Editing a minibinder against a bacterial DUF1330 protein

The target was a bacterial DUF1330 domain-containing protein, or possibly one domain of it. The site lay mainly on two helical stretches, one toward each end of the sequence, with neighbouring strand and loop residues.

Target sequence: MDEYFLEPTQQAGAQLFSRGLTGEVVMLNLLRFKDIADYAAHPEIAPEAAISGKAAFQKYIDHAQPFLKSSGGELMFMGTGGPFFIGPDHEQWDLVMLVKQRSLADFMAFASNPEYLAGLGHRTAALQDSRLLPIVQSKDGNIE

Starting binder, 63 residues with two helices: QRRRGMSEAAFKRFYKAFRLLVDIFFAFLRLNPDDDDHNEESARELLEVIQDQGRRLRRFARR

The predicted pose of the binder on its target:
């Protein structure tokens, strides 16, 4: 049975903070687009004509970029994907992003900013499925 | 004609995000009953974010 993951949970948030991370964190985004964006939950920001999930996600990126910058964050890498070379045969991710934040607190302030949230509906409309994995950059090629 | 949907929708989104922050904070406290230095700092920083967003929520609720 297919299960989709589009929003964080309190449990995942509590576990993240329990790791005791200090310093920078990198958010690995795995994203799969809907064919046609679905604005049913956010009709107030829906475009006049139907658009693709990819186009809707571009609207989200454009909206989010200044808030990411003002929070001290940085888009480190963005790339288009597809099926896995090693992995389940039918699983695919259309877009991969690595987004750096200076701290978990800065990440949470960004993610909860009401002006940022005004455009979050574009992301909701764009996505079929997602993964968000907090990671920490390893030093000197050592696995920590 | 009533045009509250835009303001109501924005308020609901912000309230949902704020509620999640509070739920995370209390779930974090339950997972970390001991008061370590790192856990204390994380709790304080998260609480400051909650307080800042709570002040913004109060502004949206005023008439």
């Amino acid at each position: 049975m297919d299960e989709y993951f589009l929003e964080p949970t309190q449990q995942a948030g509590a576990q993240l903070f329990s790791r005791g991370l200090t310093g920078e964190v990198v958010m690995l985004n795995l994203l799969r687009f809907k064919d046609i964006a679905d604005y049913a939950a956010h009709p107030e920001i829906a475009p006049e004509a139907a658009i693709s999930g990819k186009a809707a996600f571009q609207k989200y990126i454009d909206h989010a970029q200044p808030f990411l910058k003002s929070s001290g964050g940085e888009l480190m890498f963005m790339g288009t994907g597809g099926p896995f070379f090693i992995g389940p045969d039918h699983e695919q991710w259309d877009l991969v992003m690595l987004v750096k934040q200076r701290s978990l607190a800065d990440f949470m302030a960004f993610a909860s900013n009401p002006e940022y949230l005004a455009g979050l509906g574009h992301r909701t409309a764009a996505l079929q499925d997602s993964r968000l994995l907090p990671i920490v950059q390893s030093k000197d090629g050592n696995i920590e | 004609q009533r045009r509250r949907g835009m303001s109501e929708a924005a308020f609901k989104r912000f309230y949902k995000a704020f509620r999640l922050l509070v739920d995370i904070f209390f779930a974090f406290l339950r997972l970390n009953p001991d008061d370590d230095d790192h856990n204390e700092e994380s709790a304080r920083e998260l609480l400051e974010v909650i307080q800042d967003q709570g002040r913004r929520l109060r502004r949206f609720a005023r008439r």

All structures and binding outcomes here were predicted by computer, and none was measured. Each mutant was made from the best binder so far, called the baseline, and compared with it. Edits always refer to binder residues.

The first mutant was Leu20→Gly/Asp23→Ser/Arg56→Pro. In helix 1, Leu20 had rested against target Pro8 and Gln10, and Asp23 against the same glutamine. Arg56, in helix 2, had hydrogen-bonded to target Asn113 and touched target Pro114. Predicted binding strength fell, and the baseline stayed. No reliable pose emerged. Glycine and proline both tend to destabilize helices, which may have compounded the loss of side-chain contacts.

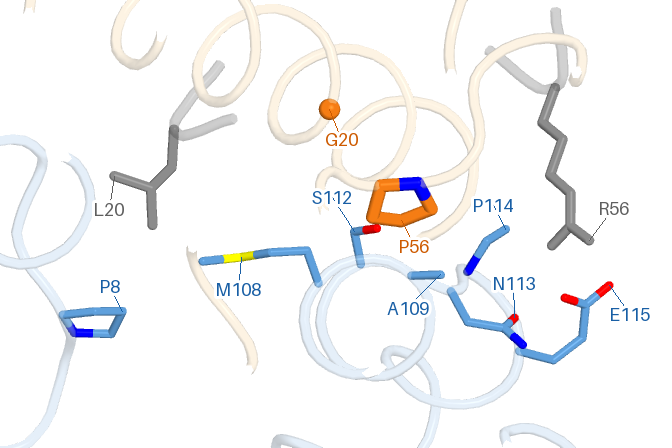
Leu20→Gly and Arg56→Pro laid onto the baseline pose near target Pro8, Asn113 and Pro114, with old side chains gray, new ones orange and target residues blue. Throughout, dashed lines are the polar contacts of just the one model drawn; the description keeps to bonds found in a majority of the models.

Arg13→Ile/Leu31→Gln changed helix 1. Arg13 had touched target His42, formed a salt bridge with target Glu44 and hydrogen-bonded to the backbone of target Leu117. Leu31 had covered target Ala14 and Gln15. This binder was a comparable hit in the prediction and was not kept. Ile13 lay against target His42 and Leu117, while Gln31 only grazed the target. New nonpolar packing may have offset the lost interactions.

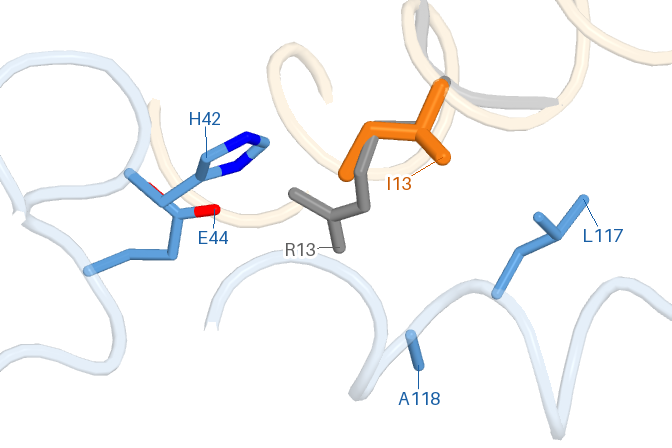
Arg13→Ile beside target His42, Glu44 and Leu117.

Asp34→Gly/Glu40→Arg/Leu47→Arg altered one loop residue and two in helix 2, none in steady contact with the target. The mutant matched the baseline in modelled binding and was set aside. The new residues made no lasting contacts either, which probably explains the tolerance, although binder His38 now reached target Gly20.

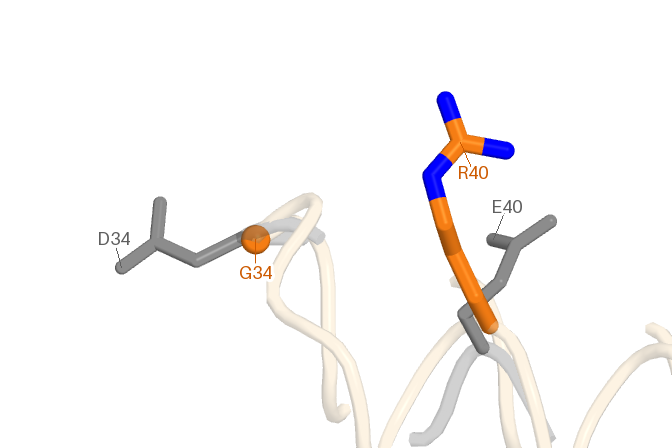
Asp34→Gly and Glu40→Arg, with no target residue near enough to draw.

In Asn32→Ser/Glu45→Asp/Val49→Ala, the loop residue Asn32 had hydrogen-bonded to target Ser18, while Glu45 and Val49 in helix 2 had met target Ala105 and Ala109, respectively. With these edits, contact with the target was expected to weaken, so the baseline stood. The binder could not be placed with confidence. All three side chains became shorter and perhaps no longer reached their partners.

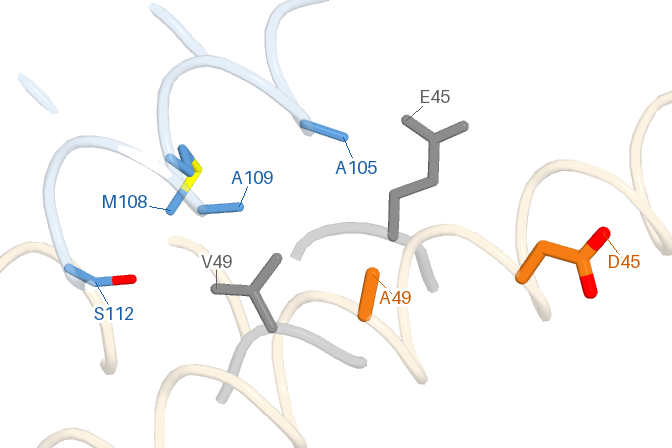
Val49→Ala and Glu45→Asp near target Ala105, Met108 and Ala109.

His38→Thr replaced a helix 2 residue that had brushed target Thr22. The computed grip was neither tighter nor looser, and the baseline was retained. Thr38 settled against target Gly20, while binder Leu21 lost its contact with target Ser112, so a small gain and a small loss may have cancelled.

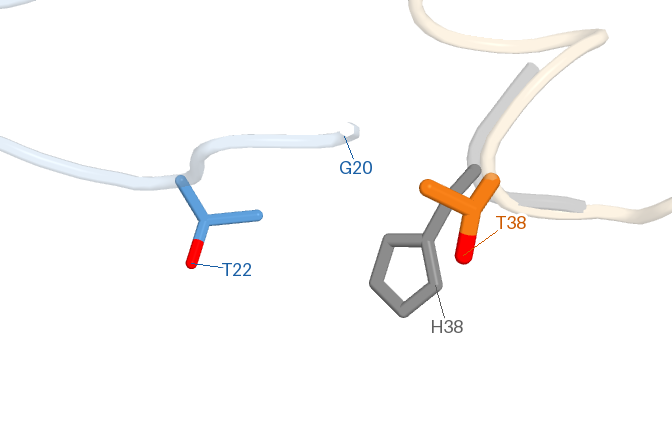
His38→Thr beside target Gly20 and Thr22.

Ala17→Leu/Leu46→Val/Arg56→Glu spanned both helices. Ala17 had sat against target Ser112 and Leu117, Leu46 against target Phe17, and Arg56 against target Asn113 and Pro114. Predicted binding strength shrank, and the edits were dropped. There was no dependable pose to inspect. Leucine might have crowded a space suited to alanine, or glutamate might have repelled target Glu115, but neither effect was isolated.

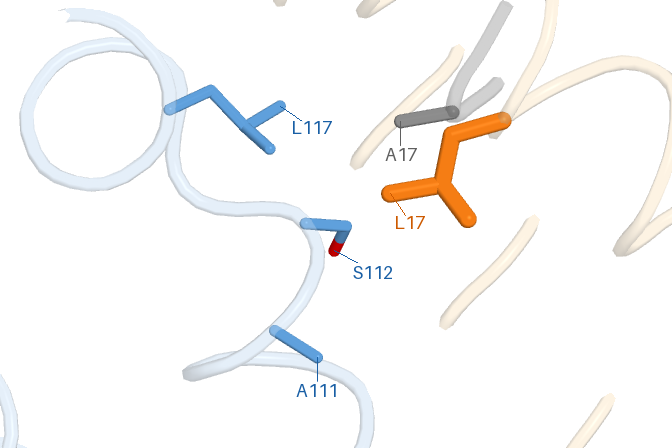
Ala17→Leu near target Ala111, Ser112 and Leu117.

His38→Thr/Phe60→Tyr edited opposite ends of helix 2, where His38 had lightly touched target Thr22 and Phe60 had skimmed target Pro114. This was a stronger predicted hit and became the baseline. Thr38 again met target Gly20, and Tyr60 hydrogen-bonded to target Glu115. Since Thr38 alone had made little difference, the added tyrosine hydroxyl was the likelier cause, though the two edits may have cooperated.

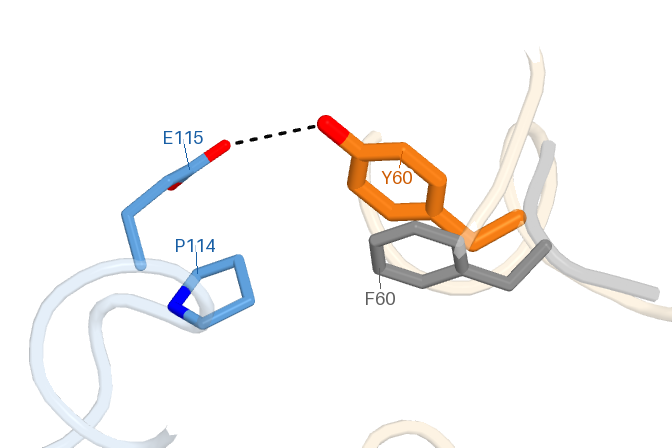
Phe60→Tyr beside target Pro114 and Glu115.

Next came Phe28→Tyr/Arg56→Ile. Phe28, in helix 1, had nestled among target Ala14, Phe17 and Ser18. In this baseline, Arg56 lay on target Pro114 and formed a salt bridge with target Glu115. The mutant greatly underperformed the baseline in modelled binding and was discarded. Its pose was uncertain. Burying a hydroxyl in a largely nonpolar patch and removing a charge pair were both plausible costs.

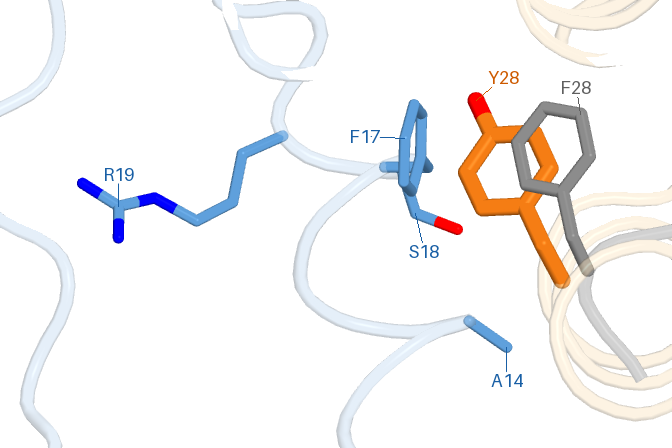
Phe28→Tyr laid onto the baseline pose near target Ala14, Phe17 and Ser18.

Arg13→Trp/Ile24→Tyr put two aromatics into helix 1. Arg13 had paired with target Glu44, and Ile24 had fitted against target Gln10 and Gly13. Contact with the target was predicted to weaken sharply, and the baseline held. No trustworthy pose was found. A glycine lets a neighbouring helix approach closely, so tyrosine may have been too large there, although the tryptophan could also have contributed.

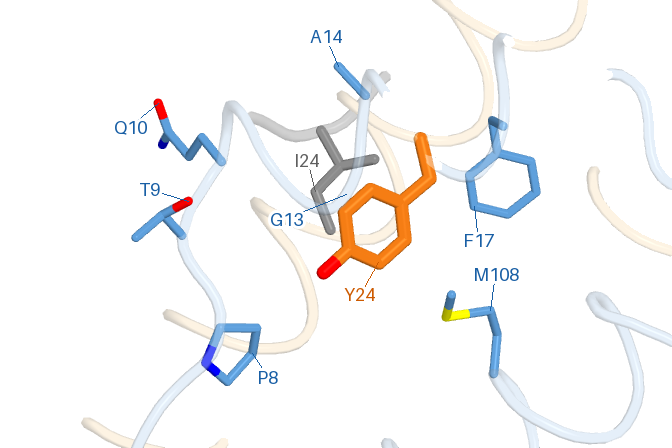
Ile24→Tyr among target Gln10, Gly13, Phe17 and Met108.

In Lys16→Arg/Phe28→Ala/Ser42→Leu, Lys16 of helix 1 had made a salt bridge with target Glu7, and Phe28 had covered target Ala14, Phe17 and Ser18. Ser42 of helix 2 had scarcely reached target Phe17 and Gly20. The computed grip was far looser, so nothing was carried forward. The pose was unresolved, but losing the large ring of Phe28 seemed the most likely cause.

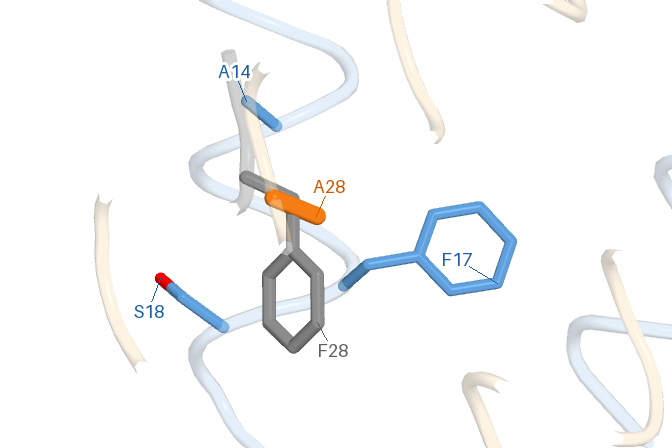
Phe28→Ala facing target Ala14, Phe17 and Ser18.

Arg13→Glu/Ala27→Glu/Ser42→Leu replaced the salt-bridge partner of target Glu44 and two small residues. Ala27, in helix 1, had only grazed target Gln10 and Ala14, as Ser42 had target Phe17 and Gly20. Predicted binding strength grew greatly, and this mutant became the baseline. Glu13 hydrogen-bonded to target His42, Glu27 lay along target Gln10 and Ala14, and Leu42 covered target Gly20. Binder Met6, Ala10 and Leu20 also gained contacts with target Pro114, Ala118 and Thr9, respectively. Longer side chains at 27 and 42 probably filled gaps, and the binder may have seated more fully, but no single edit could be credited.

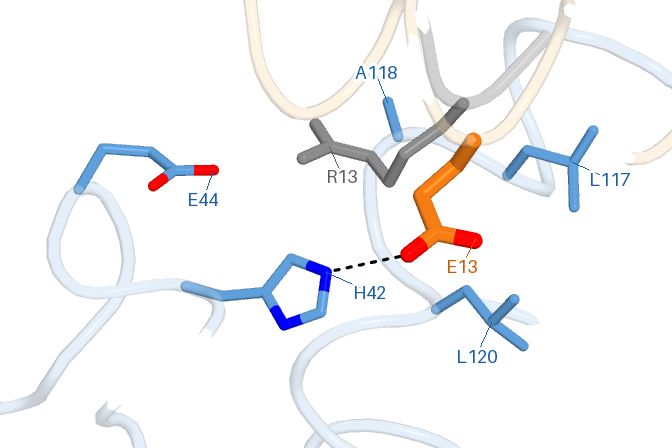
Arg13→Glu near target His42, Glu44 and Leu117.

Met6→Leu changed a residue in the binder's opening loop that had leaned on target Pro114. The result was a stronger computed hit and was adopted as the baseline. Leu6 touched the same proline, so the contacts did not explain the gain. The less flexible leucine may simply have been easier to hold in place.

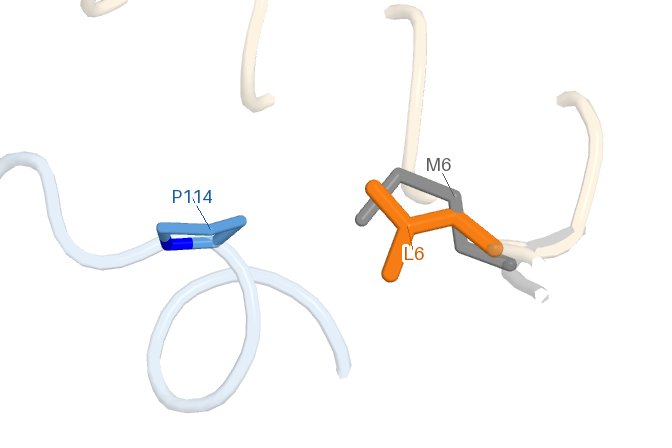
Met6→Leu beside target Pro114.

In Phe14→Ile/Asn32→His, Phe14 of helix 1 had lain across target Pro114 and Leu117, and Asn32 had supplied the hydrogen bond to target Ser18. The mutant fell far short of the baseline in predicted binding and was dropped. No convincing pose emerged. Isoleucine may have been a poor substitute for a flat ring against proline, and histidine may not have fitted the hydrogen bond's geometry.

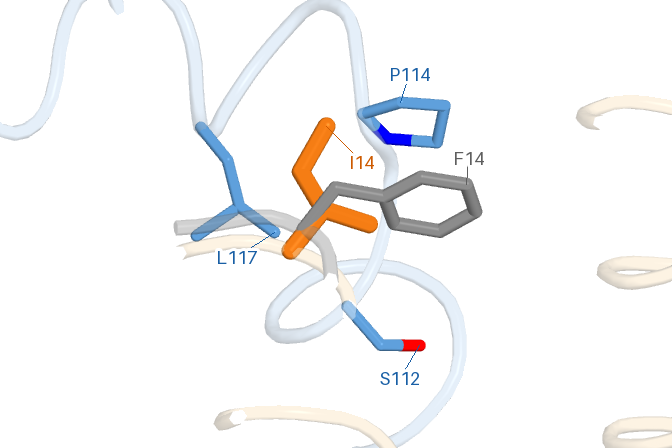
Phe14→Ile laid onto the baseline pose near target Ser112, Pro114 and Leu117.

Asp23→Glu/Leu31→Gln/Glu48→Ala followed. Asp23 had met target Gln10 through packing and a backbone hydrogen bond, Leu31 had touched target Ala14, and Glu48 in helix 2 had no steady target partner. Contact was expected to weaken with these edits, and the baseline remained. Glu23 still touched target Gln10 but lacked the hydrogen bond, Gln31 hydrogen-bonded to target Gln11, and Ala48 stayed clear. Lost nonpolar packing might have mattered, but Gln31 had appeared earlier in a neutral mutant, so the cause was unclear.

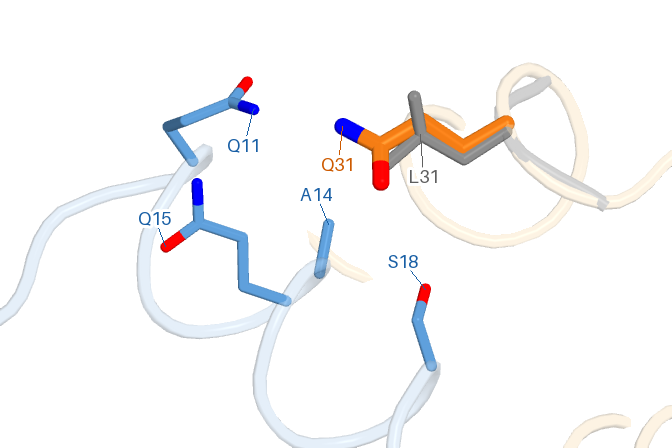
Leu31→Gln near target Gln11, Ala14 and Gln15.

Arg4→Pro/Glu13→Ile changed a loop residue with no lasting target contact and the hydrogen-bond partner of target His42. The modelled grip was much looser, and the edits were rejected. The binder had no reliable placement. Isoleucine had earlier seemed an adequate replacement for arginine, but it could not supply glutamate's hydrogen bond. An effect of proline on the loop was also possible.

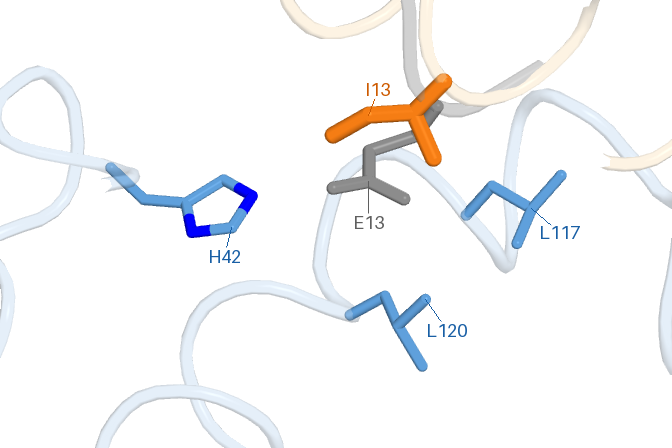
Glu13→Ile laid onto the baseline pose near target His42, Leu117 and Leu120.

Asp23→Gly removed a helix 1 side chain that had rested on target Gln10. Predicted binding strength held about level, and the baseline was unchanged. Gly23 made only glancing contact with that glutamine, suggesting that the aspartate contributed little.

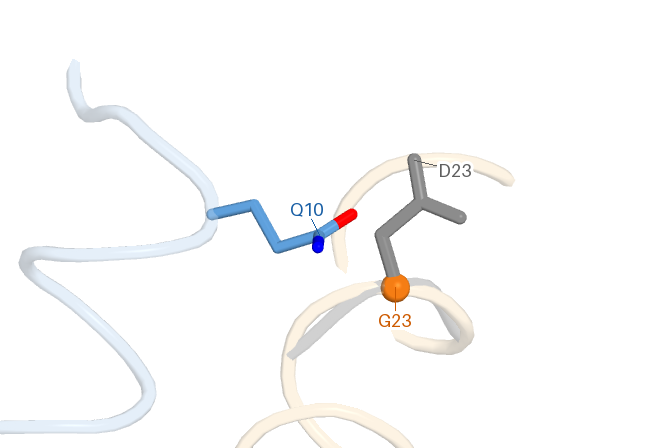
Asp23→Gly beside target Gln10.

In Leu20→Gly/Glu27→Met/Glu41→His, Leu20 had spanned target Pro8, Thr9 and Gln10, Glu27 had met target Gln10 and Ala14, and Glu41 in helix 2 had brushed target Thr22. This was a far weaker predicted hit and was not kept. No pose could be trusted. Both mutants containing Gly20 had lost ground, which pointed to the missing leucine, though neither tested it alone.

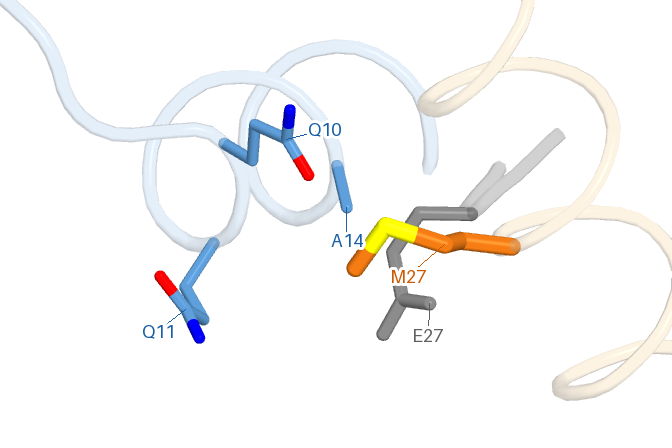
Glu27→Met near target Gln10, Gln11 and Ala14.

Glu13→Tyr/Glu45→Phe exchanged two acids for aromatics. Glu13 had hydrogen-bonded to target His42, and Glu45 had only just reached target Ala105. The mutant underperformed the baseline by a wide margin in computed binding and was discarded. With the pose undetermined, a lost hydrogen bond could not be separated from crowding by either ring.

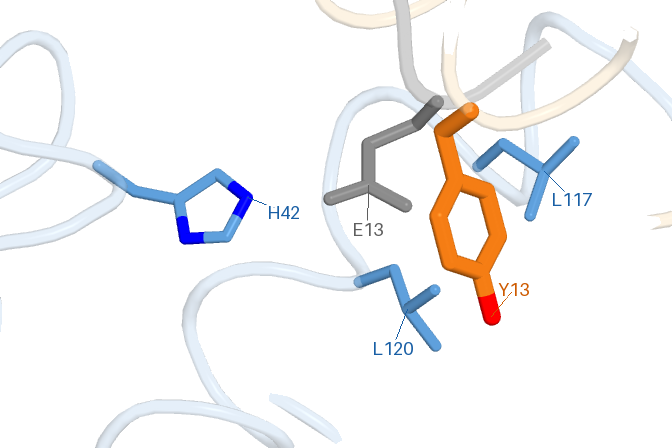
Glu13→Tyr laid onto the baseline pose near target His42, Leu117 and Leu120.

The best design overall carried Met6→Leu/Arg13→Glu/Ala27→Glu/His38→Thr/Ser42→Leu/Phe60→Tyr. It was predicted to bind far better than the start, with a confidently modelled interface.

Final sequence: QRRRGLSEAAFKEFYKAFRLLVDIFFEFLRLNPDDDDTNEELARELLEVIQDQGRRLRRYARR

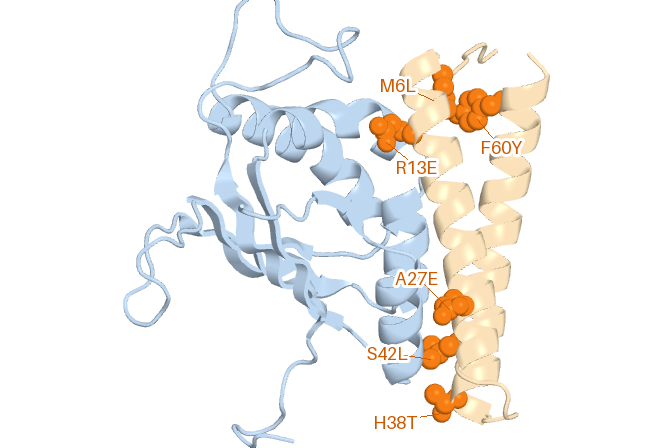
The final complex, with the target pale blue, the binder pale orange and side chains that differ from the start as orange spheres.

Taken together, the predictions favored a closely fitted, largely nonpolar binder face. Binder Leu20, Ile24 and Phe28 covered the target stretch from Pro8 to Ser18, while binder Ala17, Leu21, Leu46 and Val49 gathered around target Met108 and Ser112. Target Pro114 was surrounded by binder Leu6, Phe14, Arg56 and Tyr60, although the tyrosine's hydrogen bond was absent from the final model. Leucine at binder position 6 was the only gain shown by a lone edit. Glutamate at 13 and the longer Glu27 and Leu42 were favored as a group, and Thr38 and Tyr60 as a pair. Polar links completed the site, joining binder Glu13, Lys16, Asn32 and Gln53 to target His42, Glu7, Ser18 and Ser112, respectively.

The predictions tolerated glycine at binder position 23 and the edits away from the interface at 34, 40 and 47. They disfavored mutants that trimmed the large nonpolar side chains at 14, 20 or 28, added bulk at 17, 24 or 28, placed aromatics at 13, or replaced Asn32 or Arg56. Each of these cautions came from combined edits, so they remained inferences about what to avoid.